Designing an antibody Fv against a Rhabditida glutathione transferase

Target, glutathione transferase from Rhabditida: MPSYQLIYWDARALAEVSRQLFVLSETPFEDIRITRDQWLKKYKEDSPLGKIPILIIDGKKLAQSHAIARYLARKFG

Starting Fv, with heavy and light each numbered sequentially: VH: QVQLQQPGAELVRPGASVKLSCKASGYISDASLANWFKQRPDQGLEWIGRIFMFFDLAHYNQKFKDKAILTVDRSSSTAYMQLSSLTSEDSAVYYCTRLRLFVPGGEITEYWGQGTSVTVSS VL: DVVMTQTPLSLPVSLGDQASISCRSSQTFSKSYLGVFAHWYLQKPGQSPKLLIYKASNRDSGVPDRFSGSGSGTDFTLKISRVEAEDLGVYFCSQLSLRSYTFGGGTKLEIK

Predicted complex (target, then binder):
Amino acid sequence: MPSYQLIYWDARALAEVSRQLFVLSETPFEDIRITRDQWLKKYKEDSPLGKIPILIIDGKKLAQSHAIARYLARKFG
Amino acid sequence: QVQLQQPGAELVRPGASVKLSCKASGYISDASLANWFKQRPDQGLEWIGRIFMFFDLAHYNQKFKDKAILTVDRSSSTAYMQLSSLTSEDSAVYYCTRLRLFVPGGEITEYWGQGTSVTVSS
Amino acid sequence: DVVMTQTPLSLPVSLGDQASISCRSSQTFSKSYLGVFAHWYLQKPGQSPKLLIYKASNRDSGVPDRFSGSGSGTDFTLKISRVEAEDLGVYFCSQLSLRSYTFGGGTKLEIK
Repeated sequence: MPSYQLIYWDARALAEVSRQLFVLSETPFEDIRITRDQWLKKYKEDSPLGKIPILIIDGKKLAQSHAIARYLARKFG
Repeated sequence: QVQLQQPGAELVRPGASVKLSCKASGYISDASLANWFKQRPDQGLEWIGRIFMFFDLAHYNQKFKDKAILTVDRSSSTAYMQLSSLTSEDSAVYYCTRLRLFVPGGEITEYWGQGTSVTVSS
Repeated sequence: DVVMTQTPLSLPVSLGDQASISCRSSQTFSKSYLGVFAHWYLQKPGQSPKLLIYKASNRDSGVPDRFSGSGSGTDFTLKISRVEAEDLGVYFCSQLSLRSYTFGGGTKLEIK
């Protein structure tokens, strides 16, 4: 089983569909909800496109909310 | 309050197709999922499939894979189901729903349409 | 596919009685994923189903506290502490997952 980390705000918005997909597929994941301070100090510099959400799969990063959600829907569907 | 509007009845001939609509009358997030069910008096509720309003991608019950096609129009908040090659076995009430599952708490918000009665008659 | 098996199929009661409805799932889920199944619905005559209980034991908004759900693993129970006339109808248990949304066969709660 791959490790999954989904990184976004503590908000539903662009991560909501992806979070639903993890729960509906019963796939364990880390639901990492960051603050703006954590984003600026830690996550933004290391992000693929300077934006969240980010999905990390066994250390490899996937960006953009539509791409993440579509990837999960196909992988778990 | 949110309501899902479905046509009340459809009378169709064997072999024809029908396209059923399900329109939300109030705000429902694009993160919601539209589900479709078939209910016959002697068989309870059967899930036909689900479509994500957000990116127009559907998952089907295998039984209905060659019977139903699910689509959405996000601009009008409308889900559609087309049923093809109709037979008397397709006569039923068809419900649509809109569902959100909230994470991490697992709370569900779900709206049900009143159903469309489809009658397939020679 | 997950099969949800309900008992009884018919439950005759007098108003004010306690009622108990059982549901068994063909698949075991861990406690952390109960949020995707073990839901209960009521369908009154001429109406669509209405969610009562989600995640085995959580009442939906506006559902009276005389309704309670319990269970884990494969076995789930809905109880009504004192049946009222508005509670009559067909009760369904269900499970929700990415690939399925399955309902039990239903239990008709009716006046004996």

All structures here were predicted, and every verdict on binding was computed from them rather than measured.

Round 1. Heavy V103P + light Y33F + light S97D was tried on the starting design, the first reference. Heavy V103 had packed against target R19 and V23, with a backbone hydrogen bond to R33. Light Y33 had rested on target E26, T27 and P28, while light S97 grazed L24. The calculation strongly disfavored the combination and gave no reliable binding pose. Proline may have distorted CDR-H3, but no edit could be singled out.

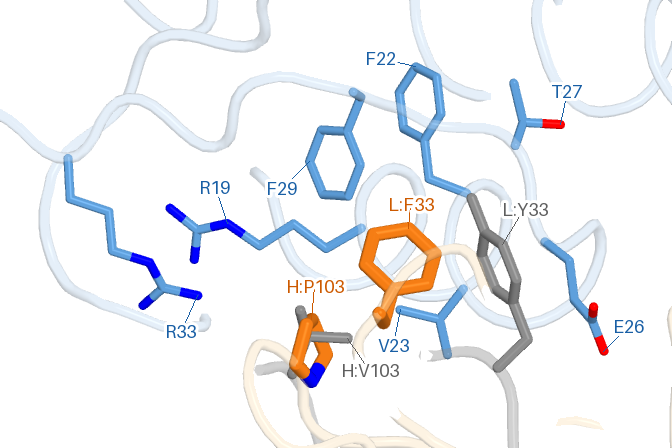
Heavy V103P and light Y33F near target R19, V23, E26 and R33, with old side chains gray, new ones orange and target residues blue. In every panel, a dashed line is a polar contact in that particular model; the text counts only contacts that most of the models share.

Round 2. Heavy A31S + light K31R + light L34Y changed both CDR1 loops. Heavy A31 had touched target E16 and hydrogen-bonded through its backbone to Q20; neither light residue had a stable contact. Favored by the calculation, the set became the reference. Heavy S31 added a hydrogen bond to target E16. Light Y34 reached target V23, E26, T27 and F29, bonding to the T27 backbone, while light R31 stayed unengaged. The serine, the tyrosine or both plausibly helped.

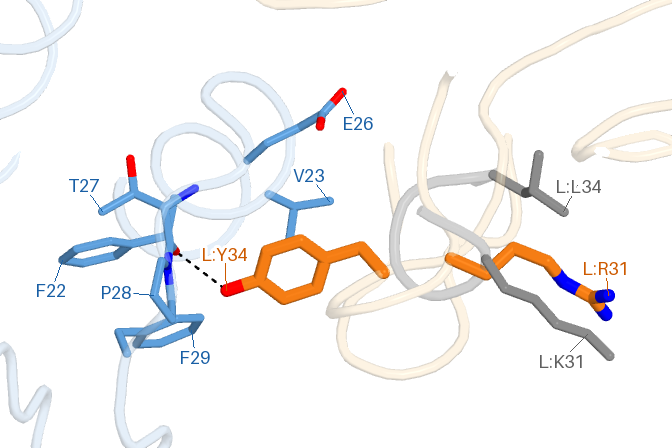
Light L34Y and K31R near target V23, E26, T27 and F29, with the old binder overlaid on the new pose.

Round 3. The edits were heavy F55R + heavy L101W + light L98V. Heavy F55 had covered target V17, H66, A69, R70 and A73, and heavy L101 had lain against Q20, V23 and L24. Light L98 had met target L21, L24, S25 and F76. This set was strongly disfavored, and no dependable pose emerged. Changing charge or size at these largely nonpolar contacts probably spoiled the fit, though the blame could not be divided.

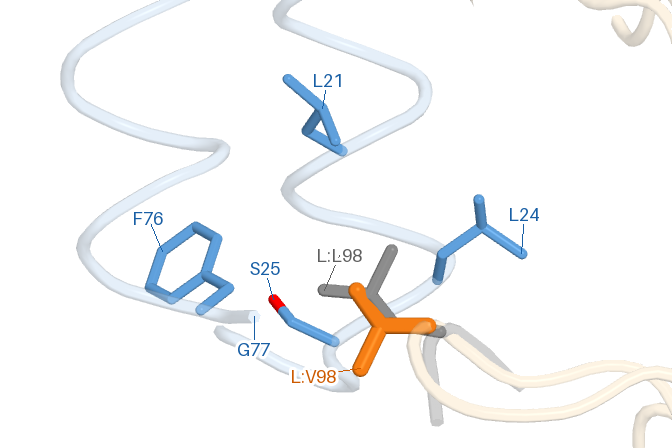
Light L98V beside target L21, L24, S25 and F76.

Round 4. Heavy H59F replaced a CDR-H2 histidine that touched target A73 and G77 and hydrogen-bonded to the A73 backbone. The calculation favored it, and it joined the reference. Phenylalanine gave up the bond, kept both neighbors and reached target L21, suggesting that this spot suited a nonpolar ring better than a polar one.

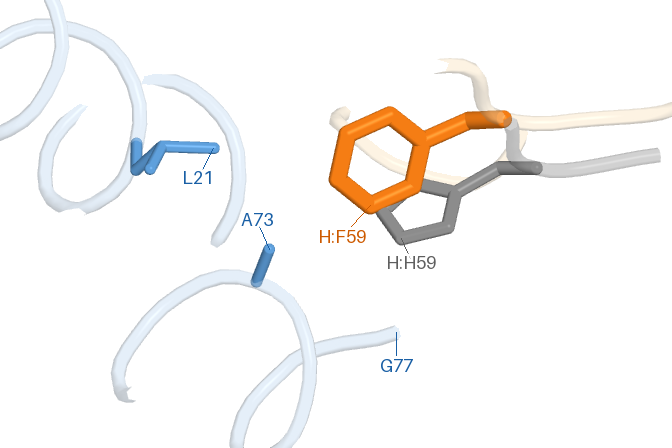
Heavy H59F with target L21, A73 and G77.

Round 5. Heavy F52D put an acid in place of a CDR-H2 ring that sat on target V17 and L21. It was strongly disfavored. Aspartate kept only V17, and light L98 also lost target L21. Partly burying a charge on this hydrophobic helix face, while covering less of it, was the likely cost.

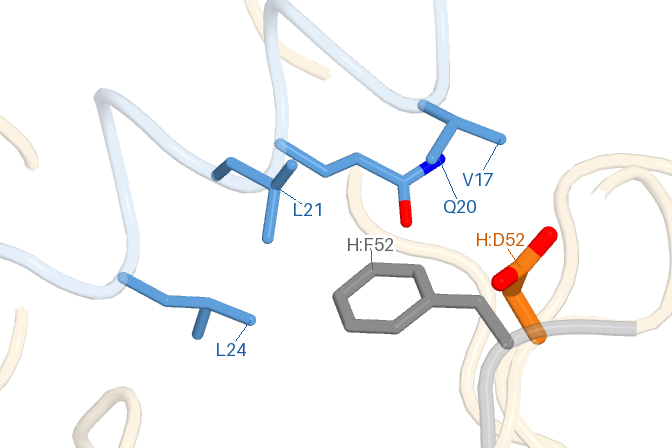
Heavy F52D facing target V17, Q20, L21 and L24.

Round 6. Light Y33F, tried alone, removed the hydroxyl from a CDR-L1 tyrosine then resting on target P28. The calculation was indifferent, so the reference stood. Phenylalanine kept that contact. The hydroxyl seemed dispensable, making this edit an unlikely sole cause of the round 1 result.

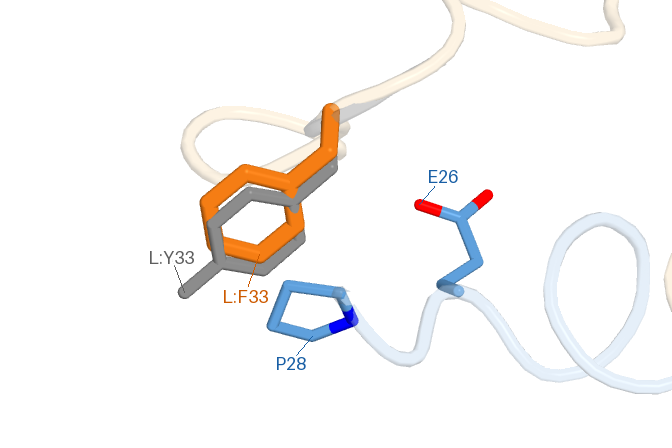
Light Y33F near target E26 and P28.

Round 7. Heavy L57F enlarged a CDR-H2 residue lying against target A69 and A73. This was favored and carried forward. The ring spanned target A73 and R74, while heavy F54 gained contact with S65 and H66, including a backbone hydrogen bond to H66. The broader side chain may have seated the loop better along this helix.

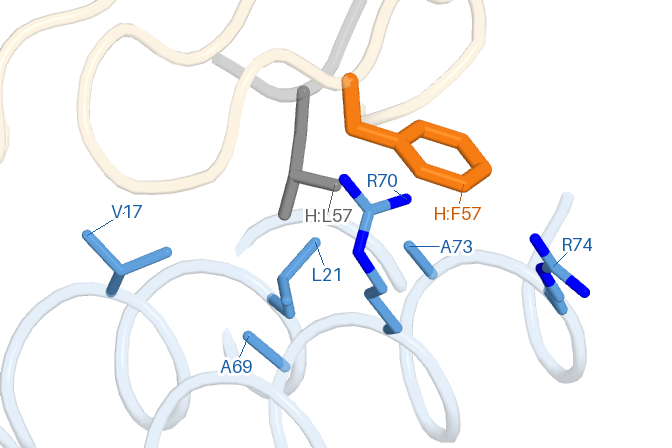
Heavy L57F beside target A69, R70, A73 and R74.

Round 8. Light S32K added a positive charge where CDR-L1 only brushed target E26. The calculation showed no real preference, and serine stayed. Lysine also merely brushed E26 and formed no salt bridge, perhaps because it remained exposed to solvent.

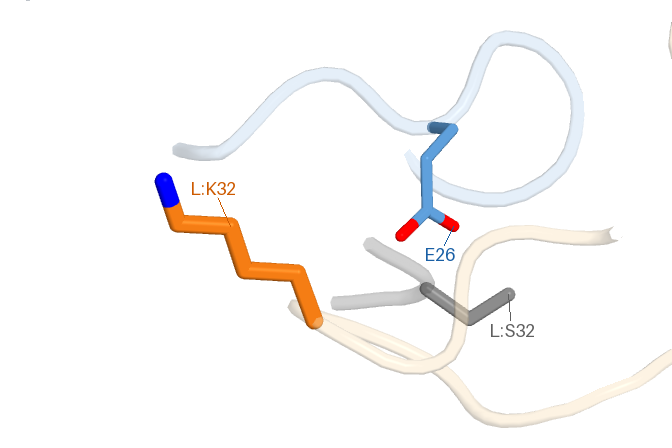
Light S32K near target E26.

Round 9. Heavy F55I shrank a CDR-H2 residue that touched target V17, L21, H66, A69, R70 and A73. The result was essentially level, leaving the reference unchanged. Isoleucine retained H66, A69 and R70, along with the backbone hydrogen bond to R70. Heavy F54 picked up target A69 and heavy F59 regained L21, so neighbors may have compensated.

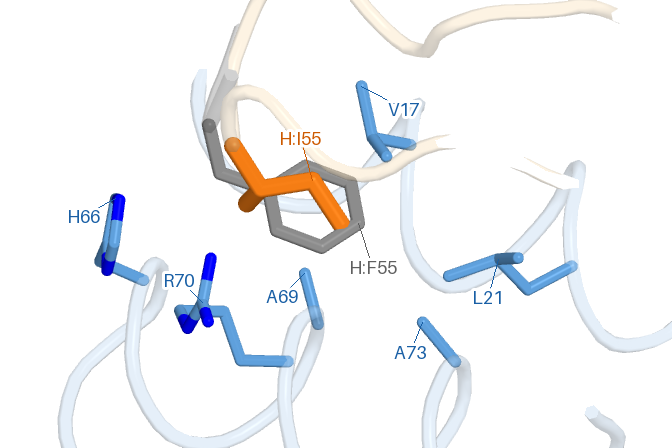
Heavy F55I among target V17, L21, H66, A69, R70 and A73.

Round 10. Heavy S31I + heavy F52W + light Y33G came next. Heavy S31 had contacted target E16 and Q20, heavy F52 had covered V17 and L21, and light Y33 had touched P28 and bonded through its backbone to E26. The calculation strongly disfavored the set. Heavy I31 added target V17 and heavy W52 added L24, whereas light G33 lost contact. Crowding near V17 or a looser CDR-L1 could have been responsible.

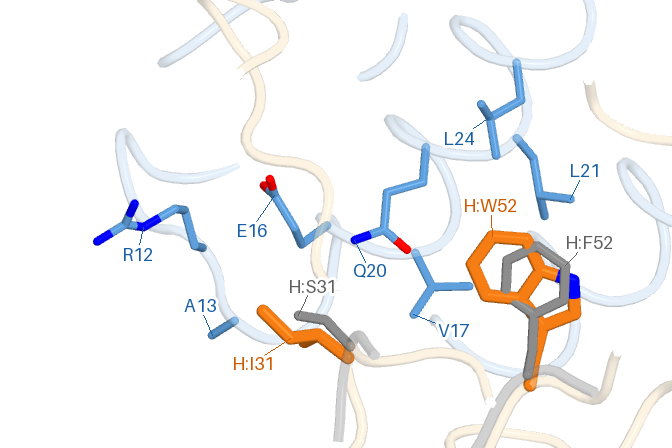
Heavy F52W and S31I near target E16, V17, Q20, L21 and L24.

Round 11. Heavy F52L + heavy L101T + light Y33V made each side chain smaller. The originals had packed on target V17 and L21, on Q20, V23 and L24, and on P28, respectively. Together the edits were strongly disfavored. Heavy L52 lost target L21, heavy T101 hydrogen-bonded to Q20 but lost V23 and L24, and light V33 kept P28 without the backbone bond to E26. Reduced hydrophobic coverage was a plausible shared cause.

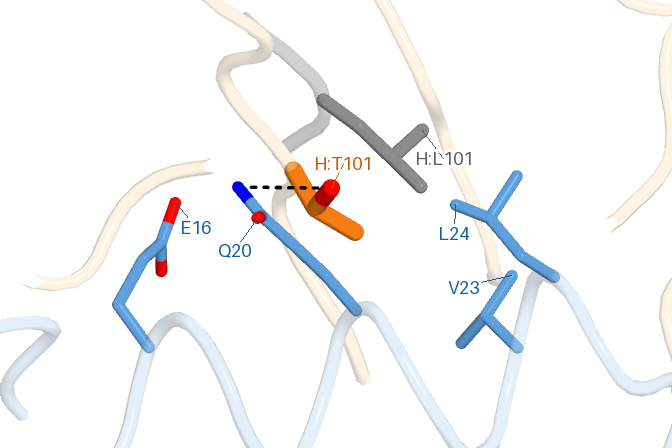
Heavy L101T with target E16, Q20, V23 and L24.

Round 12. Heavy D56Q neutralized a CDR-H2 aspartate that lay just within reach of target R70. The calculation disfavored it. Glutamine made no lasting contact, and heavy F54 lost target S65 and H66. The aspartate may have shaped the loop or attracted R70 at a distance, but its own contacts explained little.

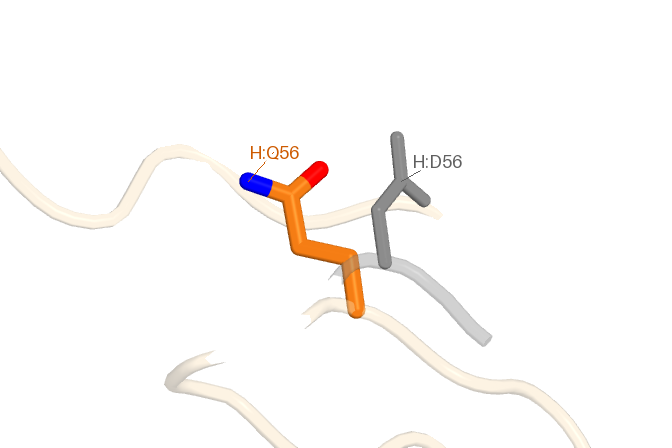
Heavy D56Q, with no target residue close enough to draw.

Round 13. Heavy L101H altered the CDR-H3 leucine that packed against target Q20, V23 and L24 and made a backbone hydrogen bond to Q20. It too was disfavored. Histidine held none of these contacts, and heavy F102 left target R12. Given the tryptophan and threonine sets as well, this site appeared to need both leucine's shape and its nonpolar character.

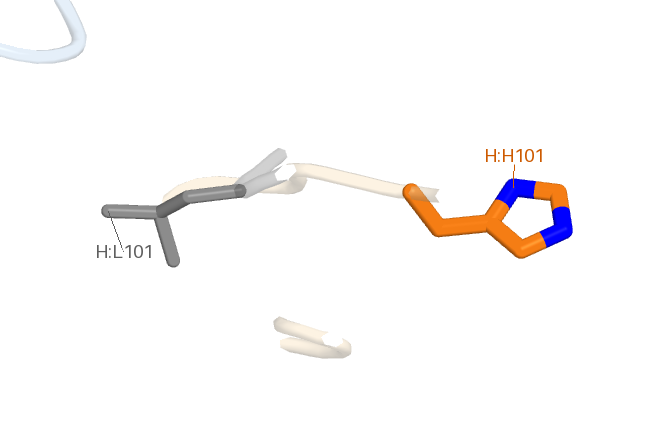
Heavy L101H, with the old binder overlaid on the new pose and no target residue near enough to draw.

Round 14. The edits were heavy M53P + heavy F55I + heavy V103I. Heavy M53 had no stable contact, and heavy F55 sat as before round 9. Heavy V103 had touched target R19, Q20 and V23, with backbone bonds to E16 and R33. The calculation favored the set, which became the reference. Heavy P53 stayed off the target, heavy I55 repeated its round 9 contacts, and heavy I103 packed on target R19 and V23 with backbone bonds to E16 and R19. Since heavy F55I alone had been neutral, a stiffer CDR-H2 or a better-seated CDR-H3 may have contributed.

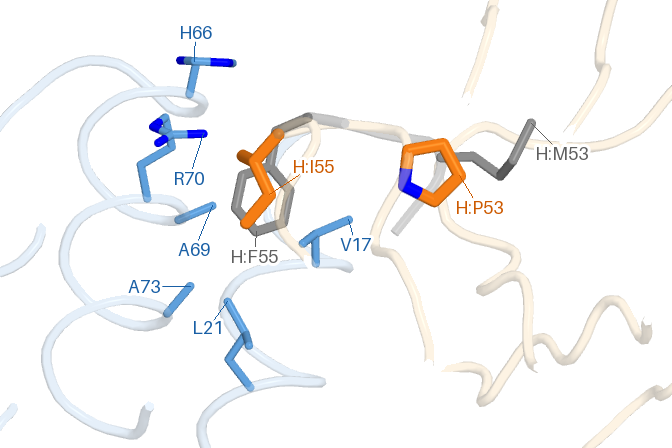
Heavy F55I and M53P near target H66, A69, R70 and A73.

Round 15. Heavy L33I changed the branching of a CDR-H1 residue that skimmed target Q20 and L24. It was neither favored nor disfavored, and was not kept. Isoleucine skimmed the same residues, and gains and losses elsewhere apparently balanced.

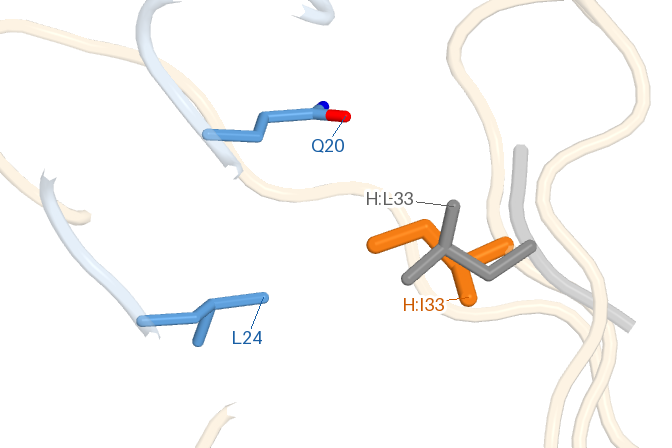
Heavy L33I near target Q20 and L24.

Round 16. Heavy F52W + heavy F54I + heavy I103V followed. Heavy F52 had covered target V17 and L21, heavy F54 had spread over V17, S65, H66 and A69, and heavy I103 had met R19 and V23. The calculation strongly disfavored this combination. Heavy W52 added target L24 and a hydrogen bond to Q20, heavy I54 kept only H66, and heavy V103 regained Q20 and R33. Valine had served in earlier references, so the CDR-H2 edits were the likelier cause.

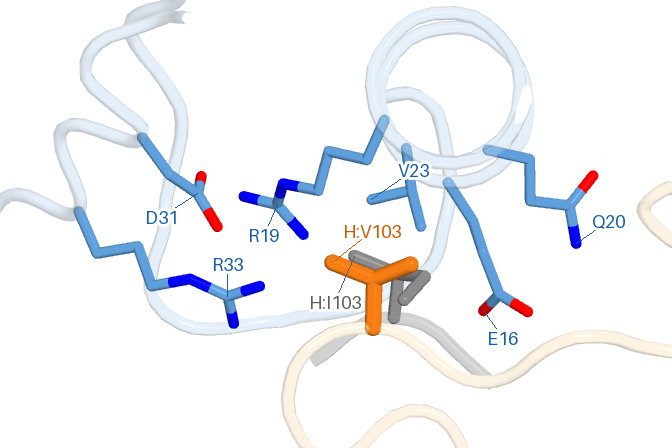
Heavy I103V near target E16, R19, Q20, V23 and R33.

The best design was the round 14 reference, strongly favored over the start and with a confidently predicted interface. It carried heavy A31S + M53P + F55I + L57F + H59F + V103I and light K31R + L34Y.

Final Fv: VH: QVQLQQPGAELVRPGASVKLSCKASGYISDSSLANWFKQRPDQGLEWIGRIFPFIDFAFYNQKFKDKAILTVDRSSSTAYMQLSSLTSEDSAVYYCTRLRLFIPGGEITEYWGQGTSVTVSS VL: DVVMTQTPLSLPVSLGDQASISCRSSQTFSRSYYGVFAHWYLQKPGQSPKLLIYKASNRDSGVPDRFSGSGSGTDFTLKISRVEAEDLGVYFCSQLSLRSYTFGGGTKLEIK

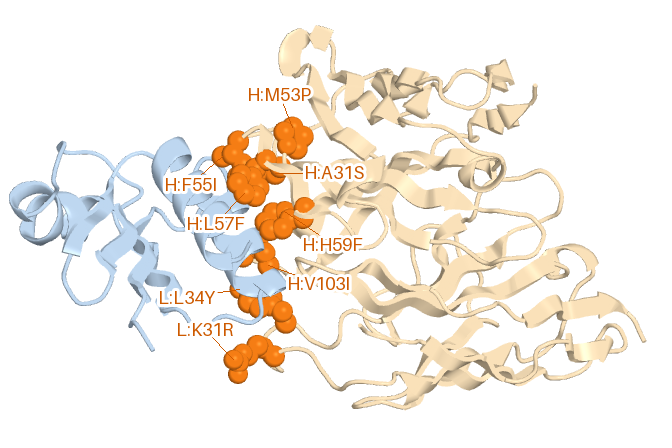
The whole final complex, with the target pale blue, the binder pale orange and side chains that differ from the start as orange spheres.

Overall, the predictions favored well-fitted nonpolar side chains over the target's helical patch of V17, L21, V23, L24, A69 and A73. In CDR-H2, that meant phenylalanine at heavy 52, 54, 57 and 59, with isoleucine or phenylalanine at heavy 55 and aspartate kept at heavy 56. Heavy L101 and light L98 covered target L24, while heavy I103 and light Y34 met V23. At the polar edge, heavy S31 and R100 paired with target E16, although these bonds were never tested alone. Conservative edits at light 33 and heavy 33, or a lysine at light 32, made little difference.

The predictions argued against charge at heavy 52, histidine at heavy 101 and glutamine at heavy 56. Every design that replaced heavy F52 or L101 was disfavored, whether the new residue was larger or smaller, though most carried other edits too. Extra contacts alone did not ensure a better predicted binder.